A nanobody against a Raineyella S4 domain protein

How does a binder grip a surface where acidic side chains lie among greasy ones? Carboxylates are costly to bury without a partner, while hydrophobic groups favour being covered. This site, on an RNA-binding S4 domain-containing protein from Raineyella, presents both across its helices, loops and strands.

The target sequence, possibly one domain of the protein, is: MQSTSGPRTPGQDPQDTPPGAADDPISSAADEQTIKLGQFLKWANLAESGAEARELVQGGYVRVDGEVETRRGRHLHVGQQVTLAYPGEDEITVVVEDL

The starting nanobody is: QVQLQESGGGLVMTGGSLRLSCAVSGRTRSVQASAWFRQAPGKEREFVSGMWLLDDSTYSADSVKDRFTISRDKTKNTVYLQMNSLKPEDTAVYYCAASRVHMSNRRPRLEDMHYWGQGTQVTVSS

Here is the predicted structure of the unmutated complex.
């Protein structure tokens, strides 16, 4: 059975015109400092390079809040859980921190 | 797999110091947090000090925070516990533990640990 960290609603996906900004009065400005999934994998030492990060994400080995994500440009928000589930290895989970 | 091996325990007089080491080997990428726990005879295992490895944030139990310091050597994959001003109540088996989960908004907890060492005895005599 895959990780059961509970599906979170996938975050808002707008990069240019975020619809959540209309109803998120303050957090929208703070969310402009989000991190993309591929960059996060490198920052969290789950991938050693951009090429590895791309391969892990596009290969389906990475989940965001329990749901497989294949777009390395997916924006991540504080509180989301990123899981690397590479075959033959124990799963690793890193929570996106409130910085 | 991850293996943890403690060393540095022993007998020491009250007021003395010891440094425990925890060598981490195997798939070290899986280790996102390291922590020390201890267990005295007849008591439950309790948190001593811990560290989230991505940002090096550290936490220590109130009873030891002014006396014990957790640290690490990234190049040796080794985590340390420097124990100063030891008291008889510090007598316990000390365990190194590690977690596959990283989060830094709270201390690492017993239930977060996925890997454990065998333990090293620390005895503080009067």
């Amino acid at each position: 059975m895959q990780s059961t960290s509970g599906p979170r609603t996938p975050g808002q996906d707008p990069q240019d015109t975020p619809p959540g900004a209309a109803d998120d009065p303050i957090s929208s400005a703070a969310d402009e400092q989000t991190i993309k999934l591929g960059q996060f994998l490198k920052w969290a030492n789950l991938a050693e390079s951009g090429a590895e990060a791309r391969e892990l994400v596009q290969g389906g080995y990475v989940r965001v809040d329990g749901e497989v994500e294949t777009r390395r440009g997916r924006h991540l928000h504080v509180g989301q859980q990123v899981t690397l589930a590479y075959p033959g290895e124990d799963e690793i989970t890193v929570v996106v921190e409130d910085l | 797999q991850v293996q943890l091996q403690e060393s540095g325990g022993g007998l020491v007089m009250t007021g003395g110091s010891l440094r425990l080491s925890c060598a981490v080997s195997g798939r070290t990428r899986s280790v996102q947090a390291s922590a020390w726990f201890r267990q005295a005879p007849g008591k439950e295992r309790e948190f001593v000090s811990g560290m989230w490895l991505l940002d090096d944030s550290t936490y220590s139990a109130d009873s030891v925070k002014d006396r014990f310091t957790i640290s690490r050597d990234k190049t040796k994959n080794t985590v340390y516990l420097q124990m100063n001003s030891l008291k008889p109540e510090d007598t316990a088996v000390y365990y190194c533990a590690a977690s596959r989960v990283h989060m830094s908004n709270r201390r690492p907890r017993l239930e977060d640990m996925h890997y454990w060492g065998q333990g090293t005895q620390v005895t503080v005599s009067s």

All structures and binding effects here come from evaluating computer-modelled interfaces, and none is measured. Residues are numbered sequentially along each chain, not by an antibody scheme. Every edit is in the binder, and each mutant is compared with the template, the best design so far.

What verdict would you give p.Arg100Leu for binding the target?

Prediction: Unfavourable; binding goes down. In CDR3, Arg100 rests against target Asp90, hydrogen-bonds to the backbone of Glu91 and pairs its own backbone with that of Thr93. The mutant cannot be placed reliably. Leucine keeps the backbone groups, so the loss probably lies in removing a long, positive side chain beside an acidic loop.

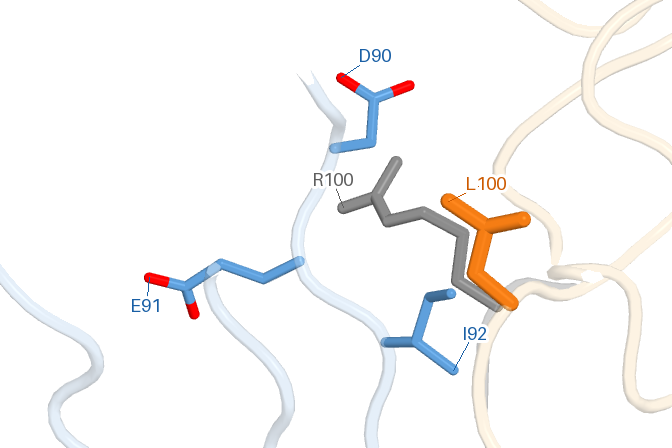
p.Arg100Leu laid onto the template's pose near Asp90, Glu91 and Ile92, with the old side chain gray, the new one orange and target residues blue. Here and below, any dashes link polar atoms that lie close in one sampled model; the text counts only contacts that most of the models share.

How would you characterise the binding outcome of p.Ser30Gly?

Prediction: Impaired binding. Ser30 in CDR1 lies against target Ile92, whereas the glycine mutant has no dependable pose. Removing the side chain may both give up that contact and loosen the loop.

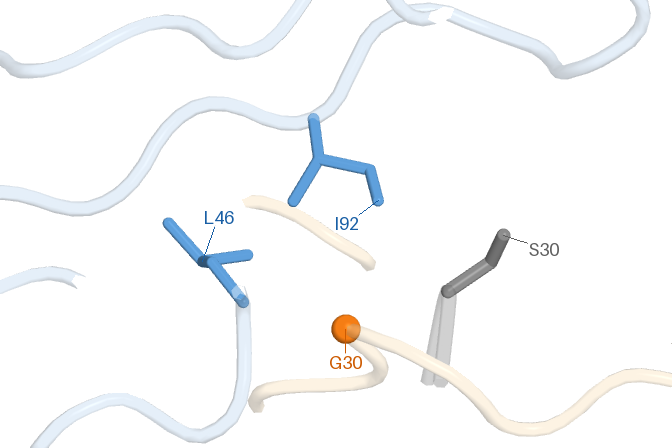
p.Ser30Gly with target Leu46 and Ile92.

Would p.Ser104Gln compromise the binder's hold on the target?

Prediction: Yes, it likely would. Ser104 in CDR3 hydrogen-bonds to target Glu97. Glutamine can donate such a bond too, but the mutant's placement is uncertain, and its extra length may be hard to accommodate.

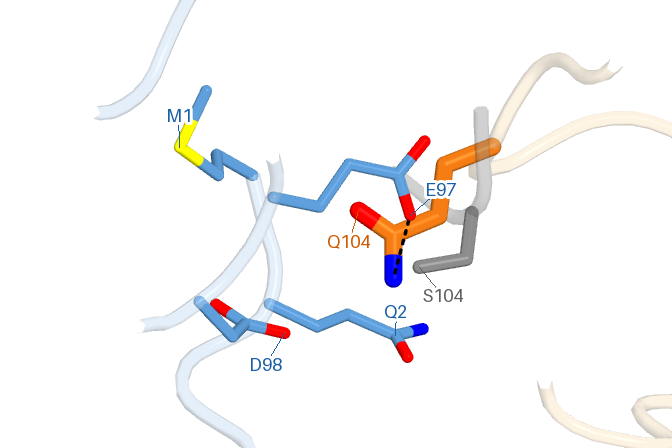
p.Ser104Gln with target Met1, Gln2, Glu97 and Asp98.

What is the verdict on p.Tyr115Lys?

Prediction: Unfavourable; binding drops. Tyr115 in CDR3 hydrogen-bonds to target Asp90. Lysine offers a complementary charge, yet no convincing complex emerges. A flexible amine may be a poor substitute for a hydroxyl held in place by a rigid ring.

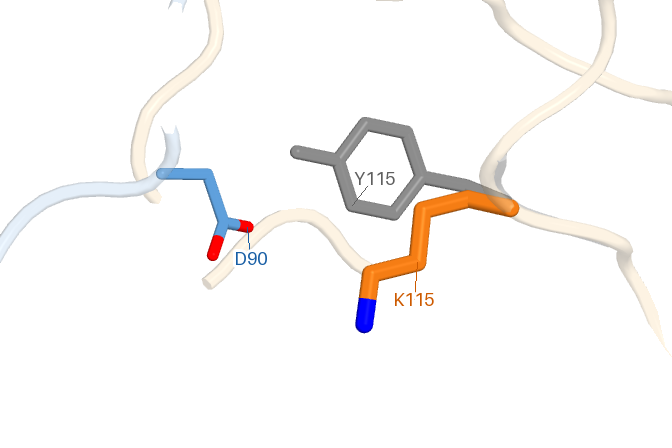
p.Tyr115Lys laid onto the template's pose beside target Asp90.

How does binding fare with p.Arg29Leu?

Prediction: It is impaired. Arg29 in CDR1 forms salt bridges with target Glu52 and Glu89, hydrogen-bonds to the Leu46 backbone and leans on Ile92. The mutant's position is unresolved. Leucine could suit Ile92, but it has nothing to offer the polar partners.

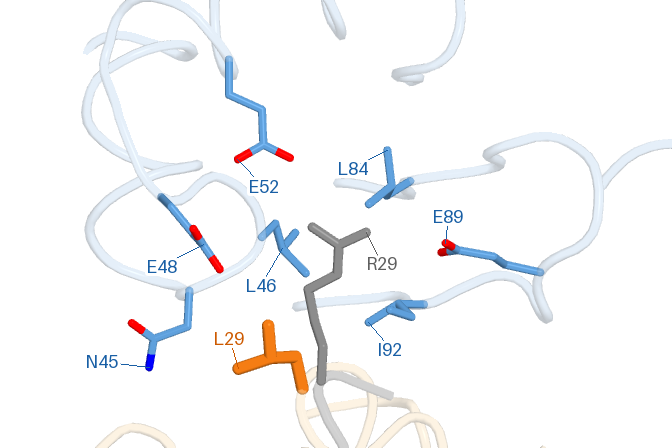
p.Arg29Leu laid onto the template's pose near target Leu46, Glu52, Glu89 and Ile92.

Would p.Tyr115Gly weaken the hold?

Prediction: Probably, yes. Glycine removes both the ring and the hydroxyl that reaches target Asp90, and no trustworthy pose results. As with lysine, the missing ingredient may be a well-positioned hydrogen-bond donor.

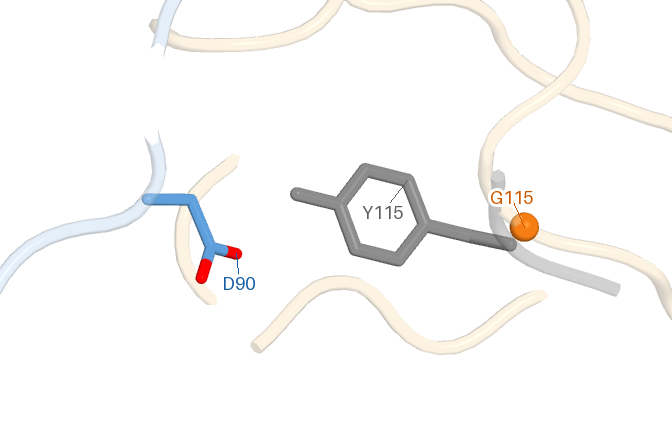
p.Tyr115Gly with target Asp90.

What verdict does p.Arg29Phe receive?

Prediction: Unfavourable; binding declines, and the model cannot settle the complex. Phenylalanine is flat, like the tip of arginine, but carries no charge for target Glu52 and Glu89 and no side-chain donor for Leu46. Bulk alone seems insufficient.

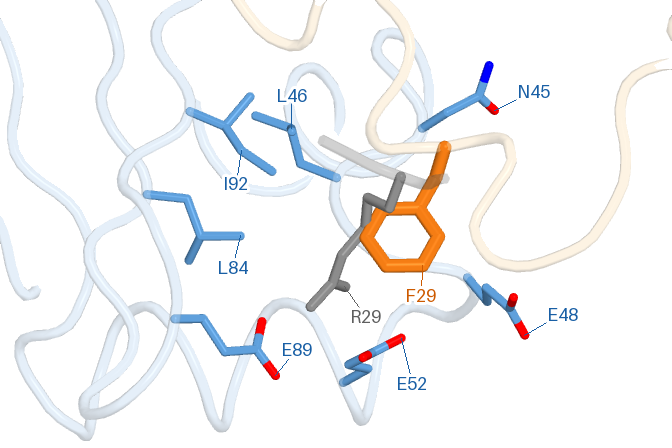
p.Arg29Phe with target Leu46, Glu52, Glu89 and Ile92.

How would you describe the outcome of p.Asp55Phe?

Prediction: Essentially unchanged binding. Asp55 in CDR2 has no consistent partner, while the new phenylalanine sits against target Trp43. Aromatic rings pack well together, but an added contact need not bring a net gain, and the template stays as it is.

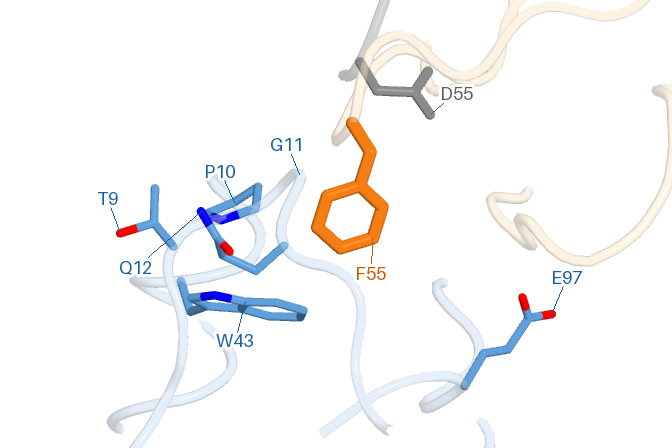
p.Asp55Phe with target Trp43, Glu97 and the stretch from Thr9 to Gln12.

Would p.Tyr115Asp loosen the binder's grip?

Prediction: Yes, that is likely. A carboxylate replaces the hydrogen-bond donor facing target Asp90, and the binding arrangement becomes uncertain. Repulsion may contribute, but positive and neutral replacements also lose, which points to a need for tyrosine's shape and reach.

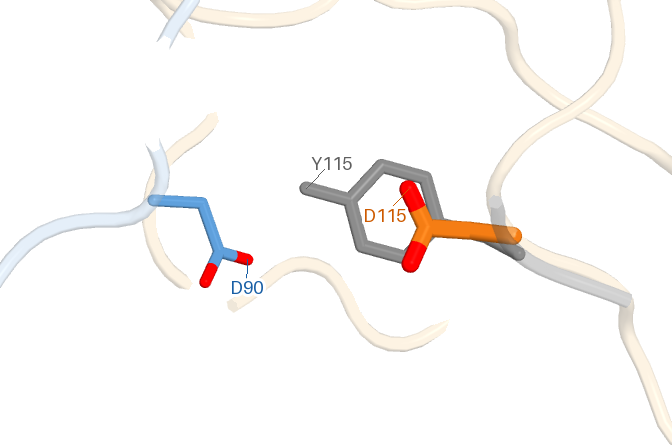
p.Tyr115Asp with target Asp90.

What verdict would you give p.His102Tyr?

Prediction: Unfavourable; binding falls. His102 in CDR3 pairs its backbone with target Thr93 and Val95, as neighbouring strands of a sheet do, and lies against Val94. The mutant yields no reliable pose. Tyrosine's larger ring may not fit while the backbones stay close enough to pair.

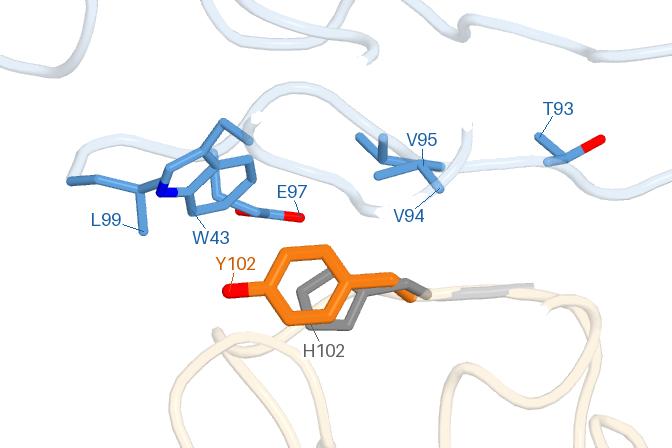
p.His102Tyr with target Trp43, Thr93, Val94, Val95 and Glu97.

What happens to binding with p.Arg29Ser?

Prediction: It is impaired, with the docking left in doubt. Serine is polar, but it is uncharged and probably too short to bridge target Glu52, Glu89 and Leu46 as arginine does. A small polar group thus does not rescue this position.

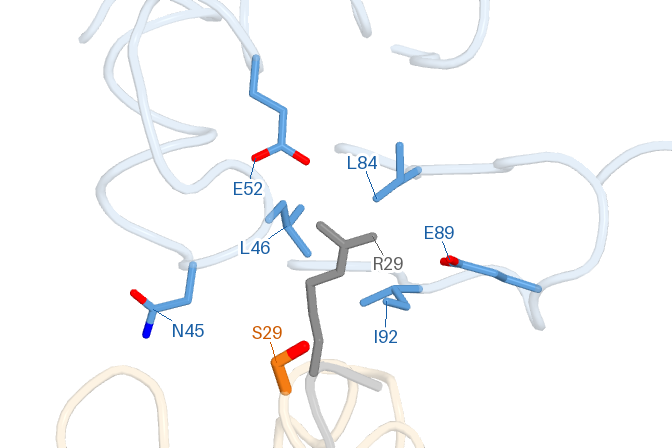
p.Arg29Ser laid onto the template's pose near target Leu46, Glu52, Glu89 and Ile92.

Would p.Leu53Pro compromise the hold?

Prediction: Unlikely; the hold would probably tighten. Neither leucine nor proline at this CDR2 position touches the target consistently, although binder Gln32 now meets target Val94. The effect looks indirect: proline may steady the loop that presents Leu54 to target Trp43, Ala44 and Val94. This mutant becomes the template.

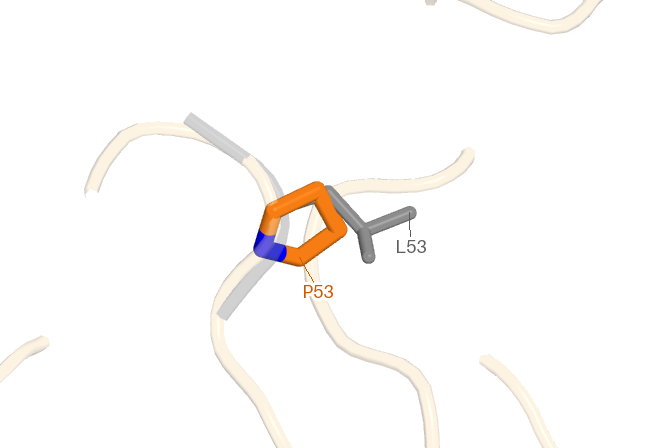
p.Leu53Pro, with no target residue close enough to draw.

What is the verdict on p.Val101Ser?

Prediction: Unfavourable; binding goes down. Valine and serine alike only graze target Thr93. Binder Arg29 gains contact with Leu46, but the hydrogen bonds from Ser104 to target Glu97 and from Tyr115 to target Asp90 disappear. Branched valine favours an extended backbone and may help keep CDR3 aligned.

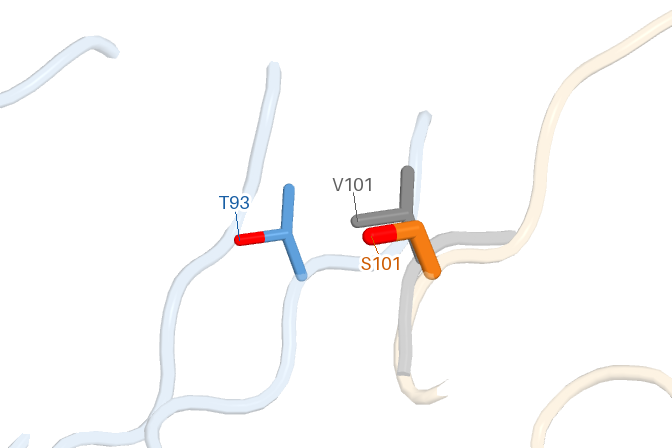
p.Val101Ser with target Thr93.

How would you characterise binding with p.Trp52Ser?

Prediction: Severely impaired. Trp52 in CDR2 has no stable target contact, yet the serine mutant cannot be docked with any certainty. Interface contacts do not explain this; the large ring may support the binder's own loops.

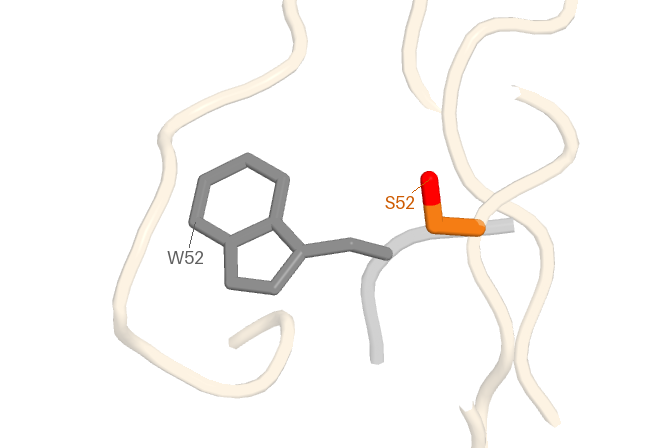
p.Trp52Ser, with no target residue within drawing range.

Would p.Asp55Glu weaken the hold?

Prediction: Yes, it probably would. In the current template, Asp55 lies near the like charge of target Glu97. The longer glutamate stays near that charge and now presses against the residue. Repulsion plausibly outweighs a contact gained between binder Arg29 and target Leu46, a penalty that uncharged phenylalanine would not incur.

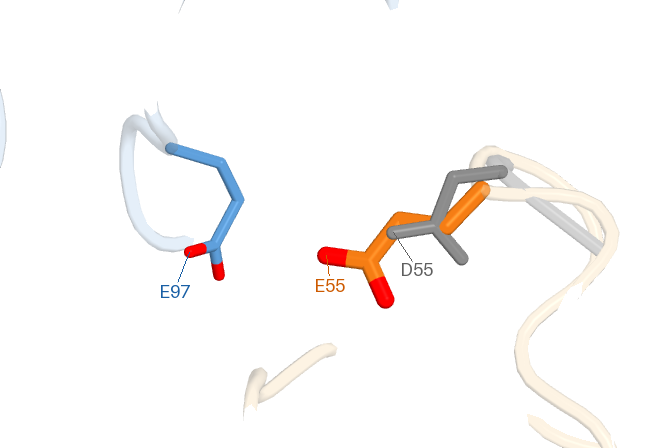
p.Asp55Glu with target Glu97.

What verdict does p.Arg100Glu receive?

Prediction: Strongly unfavourable; binding drops sharply. In this template, Arg100 adds a salt bridge with target Asp90 to its bonds with the Glu91 and Thr93 backbones. The mutant has no credible pose. Like leucine, glutamate removes the positive charge, and it probably also repels the acidic loop.

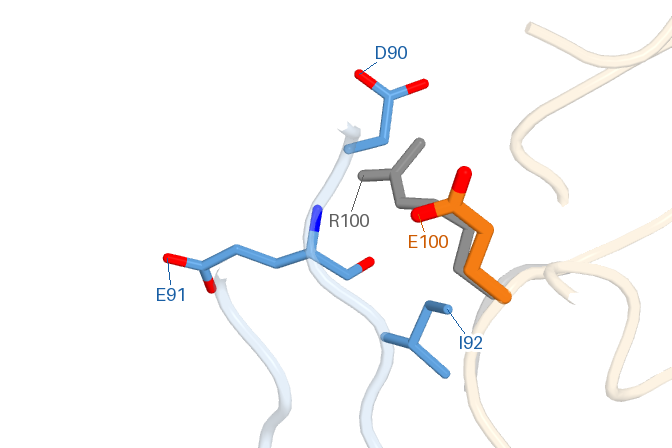
p.Arg100Glu laid onto the template's pose near target Asp90, Glu91 and Ile92.

How does binding fare with p.Ser104Gly?

Prediction: It improves. Ser104 touches and hydrogen-bonds to target Glu97, whereas glycine only brushes it, so the lost contacts do not account for the gain. Together with the glutamine result, this suggests that small size or backbone freedom matters more here than the bond. The edit joins p.Leu53Pro in the template.

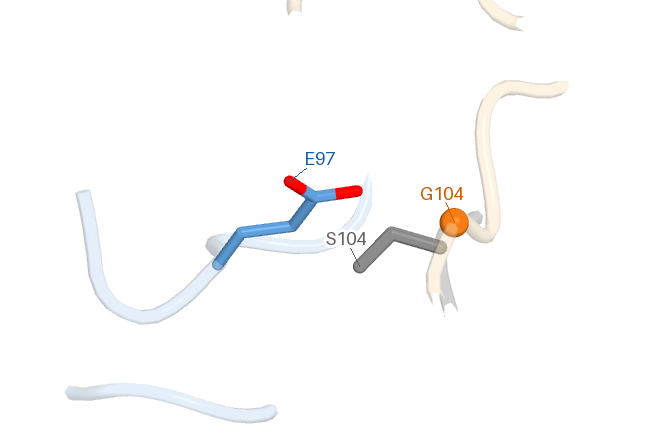
p.Ser104Gly with target Glu97.

Would p.Met103Ile compromise the binder's hold?

Prediction: Unlikely; a firmer hold is expected. Met103 in CDR3 skims target Val95 and Glu97, and isoleucine skims only Val95. Elsewhere, binder Arg27 regains a hydrogen bond to the target Gly88 backbone that the starting design had. With so little direct contact, isoleucine may help by favouring a strand shape next to His102. The template takes up this edit.

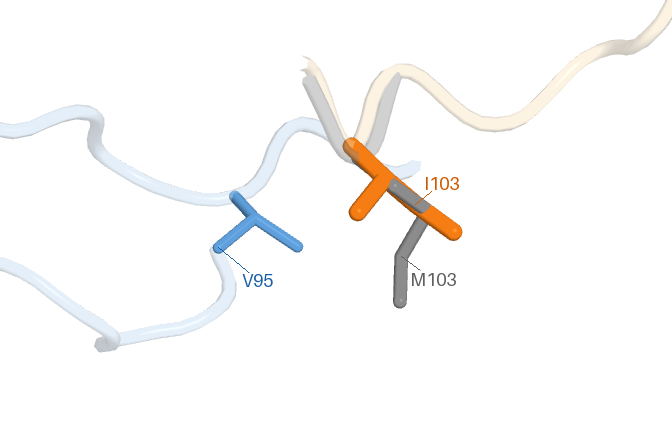
p.Met103Ile with target Val95.

What verdict would you give p.Arg29Gln?

Prediction: Strongly unfavourable; binding falls steeply, and no pose can be trusted. Glutamine is fairly long and donates hydrogen bonds, but cannot form salt bridges with target Glu52 and Glu89. Along with leucine, phenylalanine and serine, it suggests that this position needs charge and reach together.

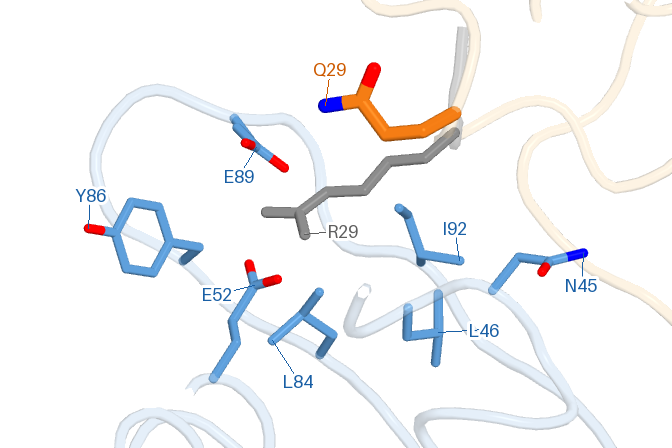
p.Arg29Gln laid onto the template's pose near target Leu46, Glu52, Glu89 and Ile92.

The best design overall carries p.Leu53Pro/p.Met103Ile/p.Ser104Gly. It is predicted to bind far better than the starting nanobody, and its interface is modelled with confidence.

Its sequence is: QVQLQESGGGLVMTGGSLRLSCAVSGRTRSVQASAWFRQAPGKEREFVSGMWPLDDSTYSADSVKDRFTISRDKTKNTVYLQMNSLKPEDTAVYYCAASRVHIGNRRPRLEDMHYWGQGTQVTVSS

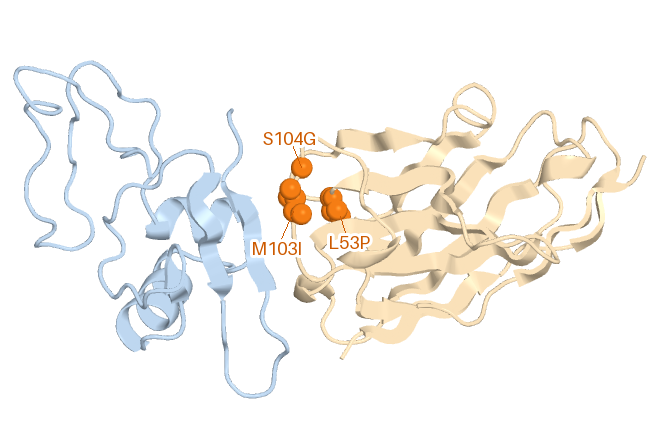
The final complex, with the target pale blue, the binder pale orange and side chains that differ from the start as orange spheres.

What does this target want from a binder? The predictions favour long, positive side chains at the acidic patches: binder Arg29 between target Glu52 and Glu89, and Arg100 beside Asp90, where Tyr115 supplies a well-placed hydroxyl. They also favour a CDR3 backbone that pairs with target Thr93 and Val95, with histidine preferred to tyrosine at 102. In the final model, binder Ser30 and Gln32 cover Ile92, Leu54 covers Trp43, Ala44 and Val94, and Arg27 reaches Gly88 and Glu89, although of these only Ser30 is tested.

Around that core, the predictions favour residues that seem to shape the loops: bulky Trp52, rigid Pro53, branched Val101 and Ile103, and minimal Gly104. They argue against neutralising or reversing the arginine charges at 29 and 100, replacing Tyr115, shrinking Ser30, enlarging position 104 or extending an acid from 55 toward target Glu97. A binder residue that hardly touches the target should not be assumed dispensable.